# Designing a minibinder against a RidA family protein

The surface this binder covers is a helix of the target, a RidA family protein, together with several nearby loops. The binder, a 93-residue helical protein, meets it with its first and third helices. Every structure here is computed, and every effect on binding comes from a model's assessment of the interface, with nothing measured.

Target sequence: MITRYGSGARMSLAVSYRGLFETAGIVAEDLQQDVQGQLRQALSVIDGLMVQANVGKAQLTRVQMWLADYRHFDLVNEVYDAWLQGCAKPVRACVGADLGAGYLVEVQVFAVCTGCPDSL

Starting binder: NKNGLGKLSKEEKQLLLAIIGGIIFKIMKEIIRKNPDDPEKLKEFRDRLREVIIKLIEEYPDDKEYLEQLLDVVDKAAENAQANVEEEVAAAQ

Backbone model:
Amino acid sequence: MITRYGSGARMSLAVSYRGLFETAGIVAEDLQQDVQGQLRQALSVIDGLMVQANVGKAQLTRVQMWLADYRHFDLVNEVYDAWLQGCAKPVRACVGADLGAGYLVEVQVFAVCTGCPDSL
Amino acid sequence: NKNGLGKLSKEEKQLLLAIIGGIIFKIMKEIIRKNPDDPEKLKEFRDRLREVIIKLIEEYPDDKEYLEQLLDVVDKAAENAQANVEEEVAAAQ
């Protein structure tokens, strides 16, 4: 069984299945913010999706990040490190990419979910 | 709003649910951190949020299914916030 969170016409914002949880690539809604503001907003949406799936930050396995401008790497790490403060760290990849007009950062996360409906 | 949530698309409603859940989660973590020996503080906040949402269900019955999702988010946010702060405390020891 696949549980879907935030299902829309084209995609879901997150899914869980077989004890695994993953999000779509999540971006900010307010694109007039700098890279740190956009990242904080994207991570807040991810927090809400994790809440819906009953997934905690200690269960994260992988974080994928895309940056429109790789010069923002240290600024992004400042926000990212605060977001995971006190938690066991997932694996991570952070790479440059063309994200389209106005998007400075995009984040996708993966976790194990022992409390989700189809967990083994 | 006087029309409730009927003007929002399904996708917009679901994004809003995630946004609200993330905000509630962060507030609940702060309540726990500021009141480490008083679990009643989180419960009071959670119960107050639930009371508001129940009143919204009464006022906007066409949005009942969505507002019940939000009640579930409030409950899960409290569990997640408690577990996350407990993990932070354990890691510091």

Replacements are always in the binder. Each mutant is made from, and compared with, the best design so far, called the current lead.

## 1. E87→I

Problem: E87, in the third helix, rests against target A58. Should E87→I be considered a predicted gain of binding?

Solution: No, predicted binding is neutral, and the starting design remains the lead. Isoleucine leans on target C87 instead, apparently trading one contact for another of similar value.

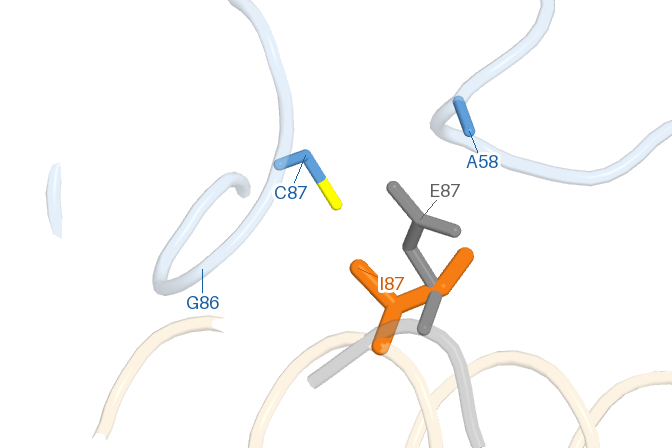
E87→I near target A58, G86 and C87, with the old side chain gray, the new one orange and target residues blue. In every panel, a dashed line is a polar contact in that particular model; only those that persist from model to model count as bonds in the text.

## 2. K26→N

Problem: K26, in the first helix, lies against target S44. Is K26→N predicted to bind more strongly, more weakly or the same?

Solution: More strongly, and this mutant becomes the current lead. Asparagine hydrogen-bonds to target D47, probably because its short amide is better placed than the long, flexible lysine.

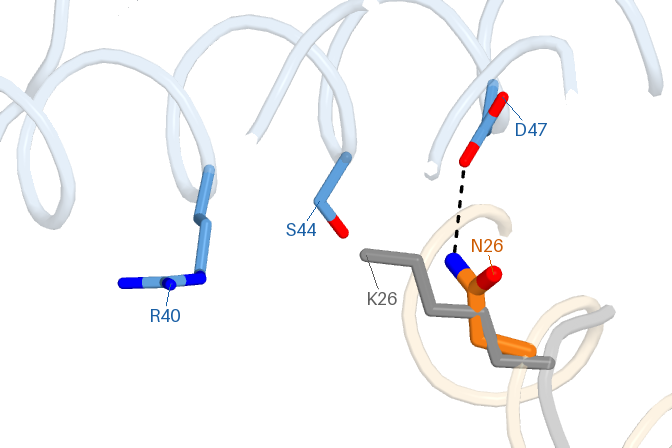
K26→N beside target R40, S44 and D47.

## 3. K10→S, E11→D, A91→P

Problem: K10 grazes target S7, E11 touches target G8 and hydrogen-bonds to the backbone of target A9, and A91 sits on target G86. Can K10→S, E11→D and A91→P together out-bind the current lead in the model?

Solution: No, the mutant falls short. S10 and D11 keep the old contacts, but P91 loses its hold. Proline may disturb the end of the third helix, though its effect is not isolated.

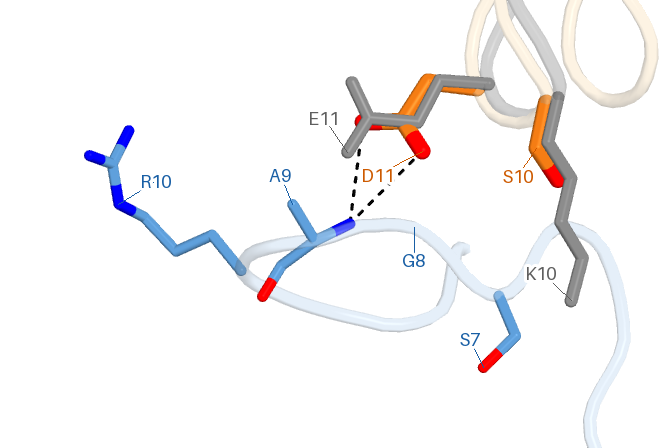
E11→D and K10→S along target S7, G8, A9 and R10.

## 4. N84→T

Problem: N84, in the third helix, brushes target K57 and C87. Does N84→T count as a predicted gain?

Solution: No, it loses predicted binding. Threonine makes no lasting target contact, and its branched side chain may lack the reach of the amide.

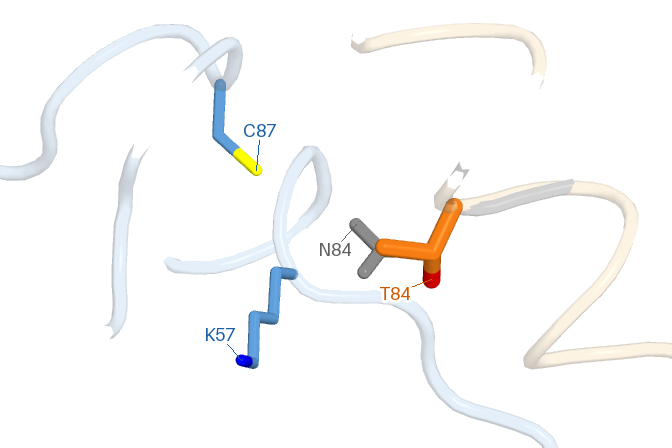
N84→T near target K57 and C87.

## 5. Q14→I, K76→F, E88→F

Problem: Q14 touches target G6, and E88 grazes target Q85 and G86. K76 lies on target V51 and hydrogen-bonds to the backbone of target Q52. Where does the prediction place Q14→I, K76→F and E88→F together: stronger, weaker or unchanged?

Solution: Much weaker, with no reliable bound arrangement. Three polar side chains turn hydrophobic at once, so this mutant alone cannot assign blame.

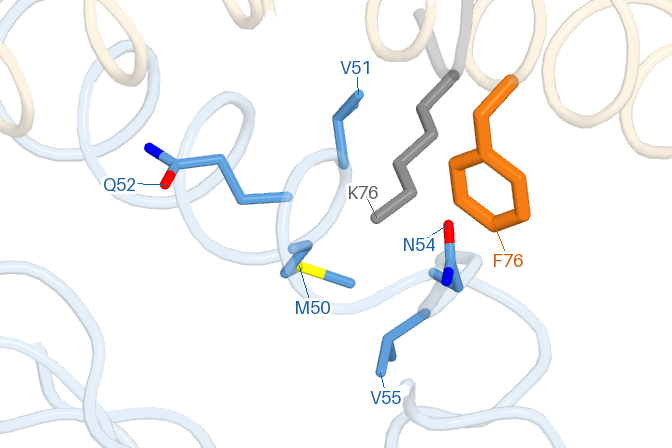
K76→F beside target M50, V51, Q52, N54 and V55.

## 6. K76→F

Problem: With K76 on target V51 and bonded to the target Q52 backbone, can K76→F alone beat the current lead's predicted binding?

Solution: No, it falls far short, and the model cannot place it with confidence. This replacement would suffice to explain the previous result. Lysine probably suits the site because its carbon chain covers valine while its amine donates a hydrogen bond, which phenylalanine cannot do.

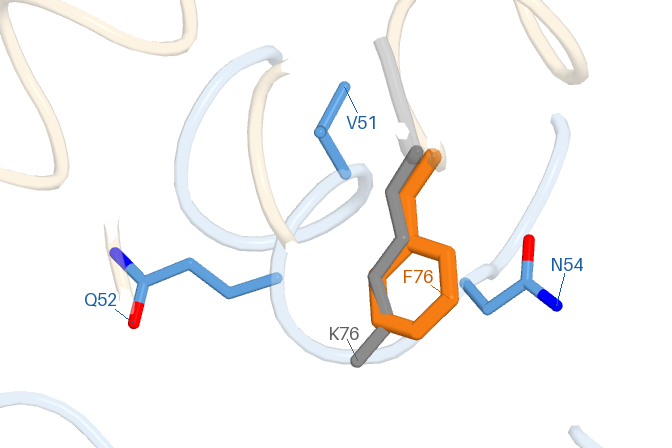
K76→F near target V51, Q52 and N54.

## 7. E11→R, Q14→N, F25→M

Problem: In the first helix, E11 holds target G8 and A9, Q14 meets target G6, and F25 covers target D47 and V51. Do E11→R, Q14→N and F25→M add up to a predicted gain?

Solution: No, the predicted loss is large and the docking uncertain. A reversed charge, a shortened amide and a lost ring could each contribute.

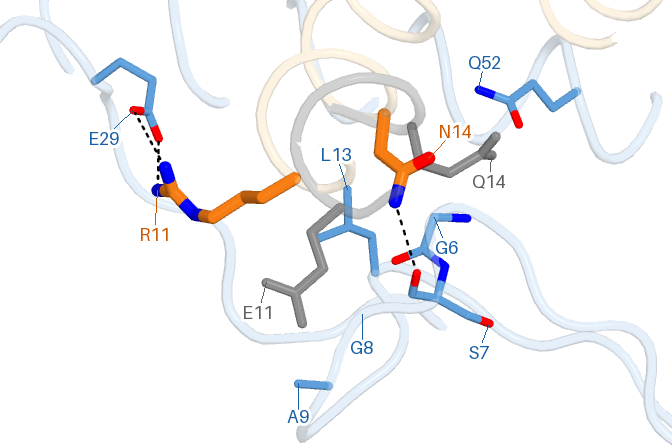
Q14→N and E11→R near target G6, S7, G8 and A9.

## 8. A77→S

Problem: A77, in the third helix, presses on target V51. How should A77→S be sorted: predicted stronger, weaker or unchanged?

Solution: Weaker. Serine only skims target V51, and the distant bond from binder E11 to target A9 disappears. A hydroxyl likely suits this nonpolar spot less well than a plain methyl group.

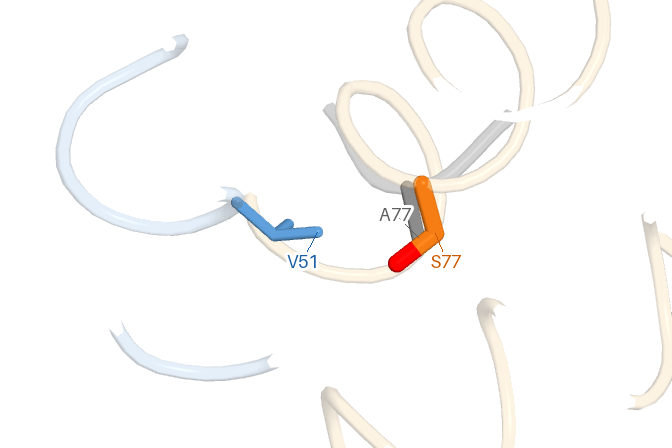
A77→S next to target V51.

## 9. N80→D

Problem: N80, in the third helix, lightly touches target M50, V51, N54 and V55. Is N80→D expected to out-bind the current lead?

Solution: No, it falls far behind, with no dependable placement. The shape hardly changes, so the likely cost is bringing a negative charge against a largely nonpolar patch.

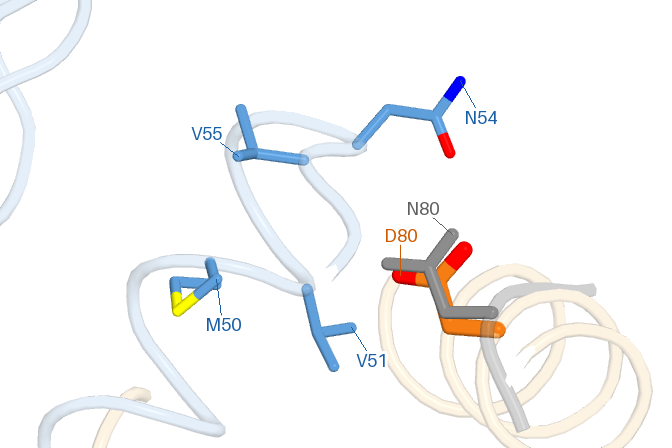
N80→D among target M50, V51, N54 and V55.

## 10. L17→H, A18→G, N26→K

Problem: L17 rests on target Q52, A18 rests on target L49, and N26 bonds to target D47. Should L17→H, A18→G and N26→K be considered a predicted gain?

Solution: No, predicted binding drops sharply, and no convincing complex emerges. N26→K undoes an earlier gain, while the other two may weaken nonpolar packing, but their shares are unknown.

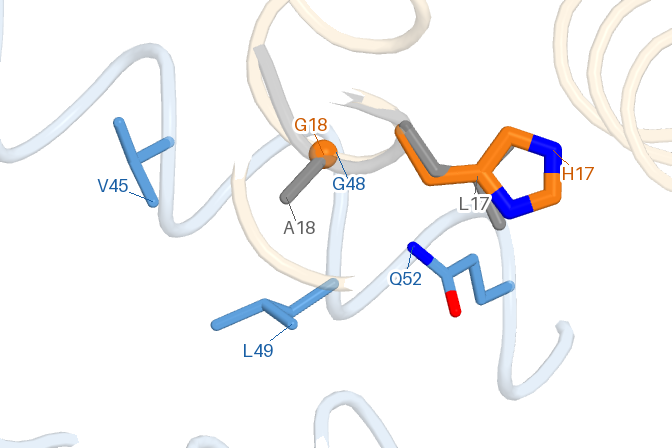
A18→G and L17→H, laid onto the earlier design's pose, near target V45, G48, L49 and Q52.

## 11. I19→A, E79→M, E87→L

Problem: I19 grazes target E29 and V45, E79 grazes target N54, and E87 now brushes target A58 and G86. Do I19→A, E79→M and E87→L leave predicted binding stronger, weaker or unchanged?

Solution: Far weaker, without a trustworthy pose. The loss of such light contacts does not explain so large a drop.

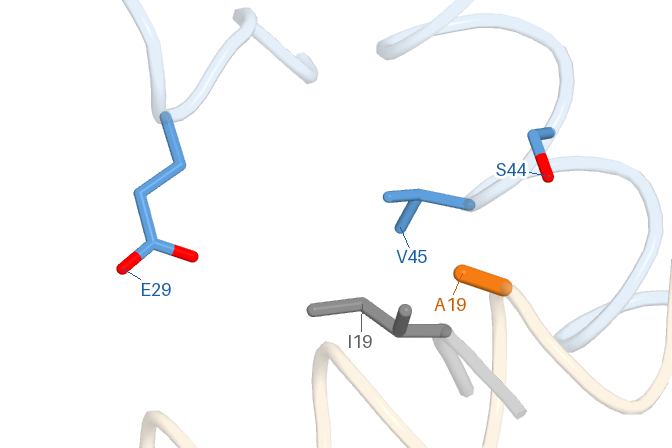
I19→A near target E29, S44 and V45.

## 12. F25→R, K76→W, E88→S

Problem: F25 covers target D47 and V51, K76 engages target V51 and Q52, and E88 skims target Q85 and G86. Can a mutant with F25→R, K76→W and E88→S outdo the current lead's modelled binding?

Solution: No, it falls far short and cannot be docked reliably. Another ring at position 76 is a plausible culprit, although the other replacements may matter too.

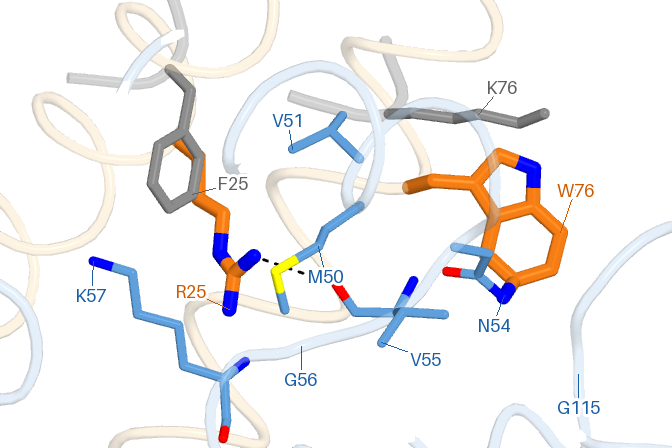
F25→R and K76→W around target M50, V51, N54 and K57.

## 13. E11→S

Problem: E11 lies on target G8 and bonds to the target A9 backbone. Is E11→S a predicted gain?

Solution: No, predicted binding is neutral, and the lead keeps E11. Serine merely brushes target S7 and G8, suggesting that the hydrogen bond is dispensable.

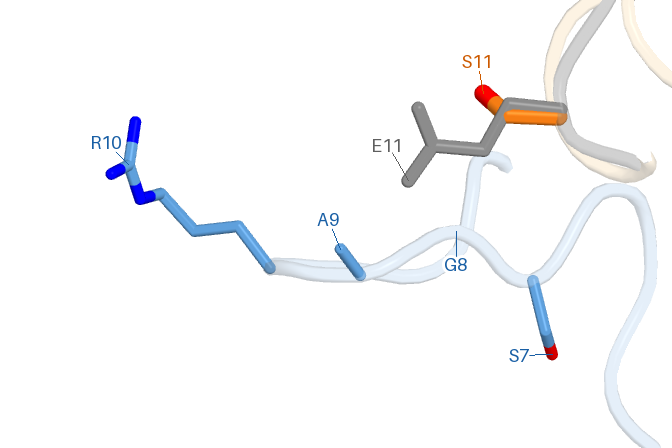
E11→S along target S7, G8, A9 and R10.

## 14. N80→L

Problem: N80 sits loosely against target M50, V51, N54 and V55. Which bin does the prediction give N80→L: stronger, weaker or no change?

Solution: Stronger, making this the current lead. Leucine settles onto target V51, N54 and V55. Binder V73 also gains target V51 and binder K76 gains target N54, while binder L15 leaves target E29. A patch that favors nonpolar bulk would explain both this result and the one for aspartate.

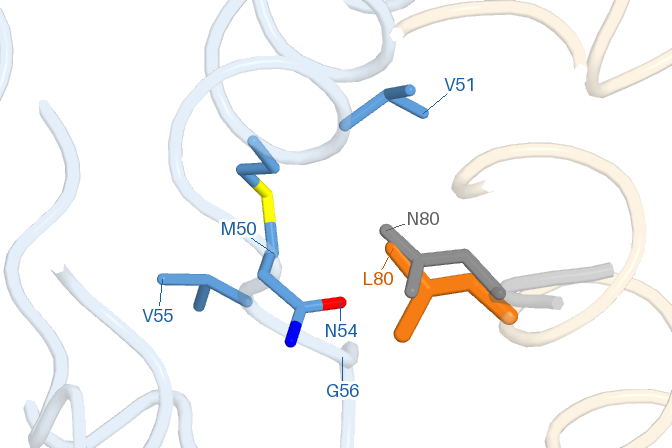
N80→L among target M50, V51, N54, V55 and G56.

## 15. F25→H

Problem: The F25 ring spans target D47 and V51. Can F25→H out-bind the current lead in the model?

Solution: No, it falls far short. Histidine keeps target V51 but loses target D47. Binder L15 picks up target E29 and V45, but V73, K76 and A91 in the third helix each lose a contact. The smaller, more polar ring probably covers this surface poorly.

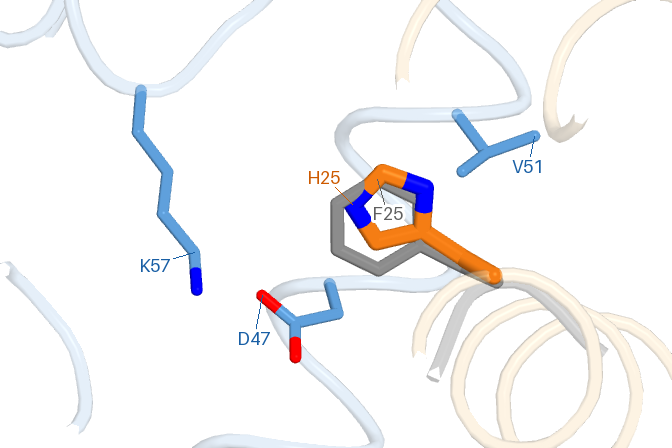
F25→H near target D47, V51 and K57.

## 16. F25→Y

Problem: F25 still lies across target D47 and V51. Should F25→Y be considered a predicted gain?

Solution: No, predicted binding is neutral, and the lead keeps F25. Tyrosine preserves both contacts, suggesting that the six-membered ring does the work.

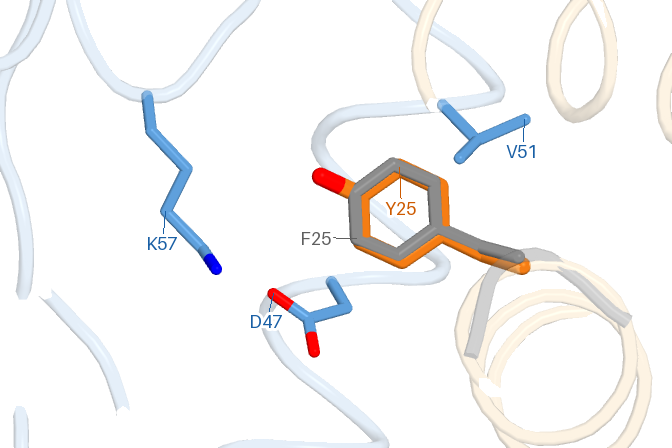
F25→Y near target D47, V51 and K57.

## 17. G21→A, F25→Y, E87→I

Problem: G21, in the first helix, just reaches target G48. F25 covers target D47 and V51, and E87 brushes target A58, G86 and C87. Are G21→A, F25→Y and E87→I together predicted stronger, weaker or unchanged?

Solution: Stronger, and all three enter the lead. A21 nestles against target G48, Y25 keeps the ring's contacts, and I87 rests on target G86 and C87, although binder V73 leaves target V51. Alanine may fill the space over glycine and steady the binder helix. The other two replacements were neutral singly, but G21→A is never tested alone, so the credit stays shared.

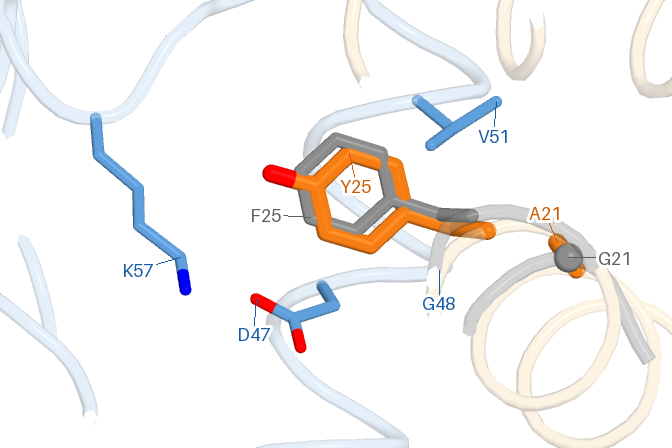
F25→Y and G21→A beside target D47, G48, V51 and K57.

## What this target wants

The best design carries G21→A, F25→Y, K26→N, N80→L and E87→I. It is predicted to bind far better than the start, with a confidently modelled interface.

Final binder: NKNGLGKLSKEEKQLLLAIIAGIIYNIMKEIIRKNPDDPEKLKEFRDRLREVIIKLIEEYPDDKEYLEQLLDVVDKAAELAQANVEIEVAAAQ

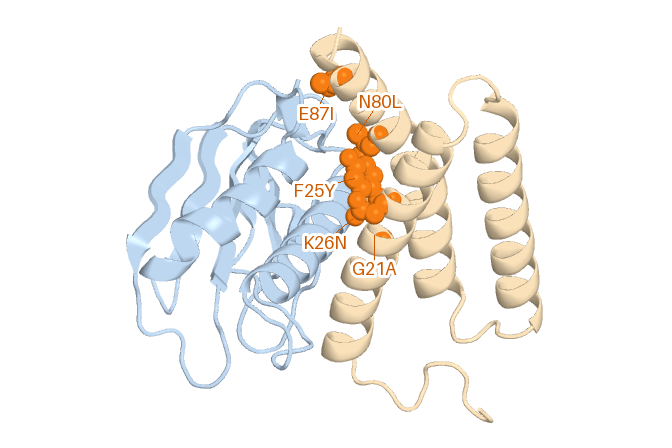
The whole final complex, with the target pale blue, the binder pale orange and side chains that differ from the start as orange spheres.

The predictions favor close nonpolar packing around target V51: phenylalanine or tyrosine at binder position 25, alanine at 77 and leucine at 80. They also favor two polar anchors, binder N26 bonded to target D47 and binder K76 bonded to the target Q52 backbone. Binder A21 and I87 extend the packing, with support only as part of a combination, while position 11 tolerates serine.

The predictions argue against histidine at binder position 25, an aromatic ring at 76, serine at 77, a negative charge at 80 and threonine at 84.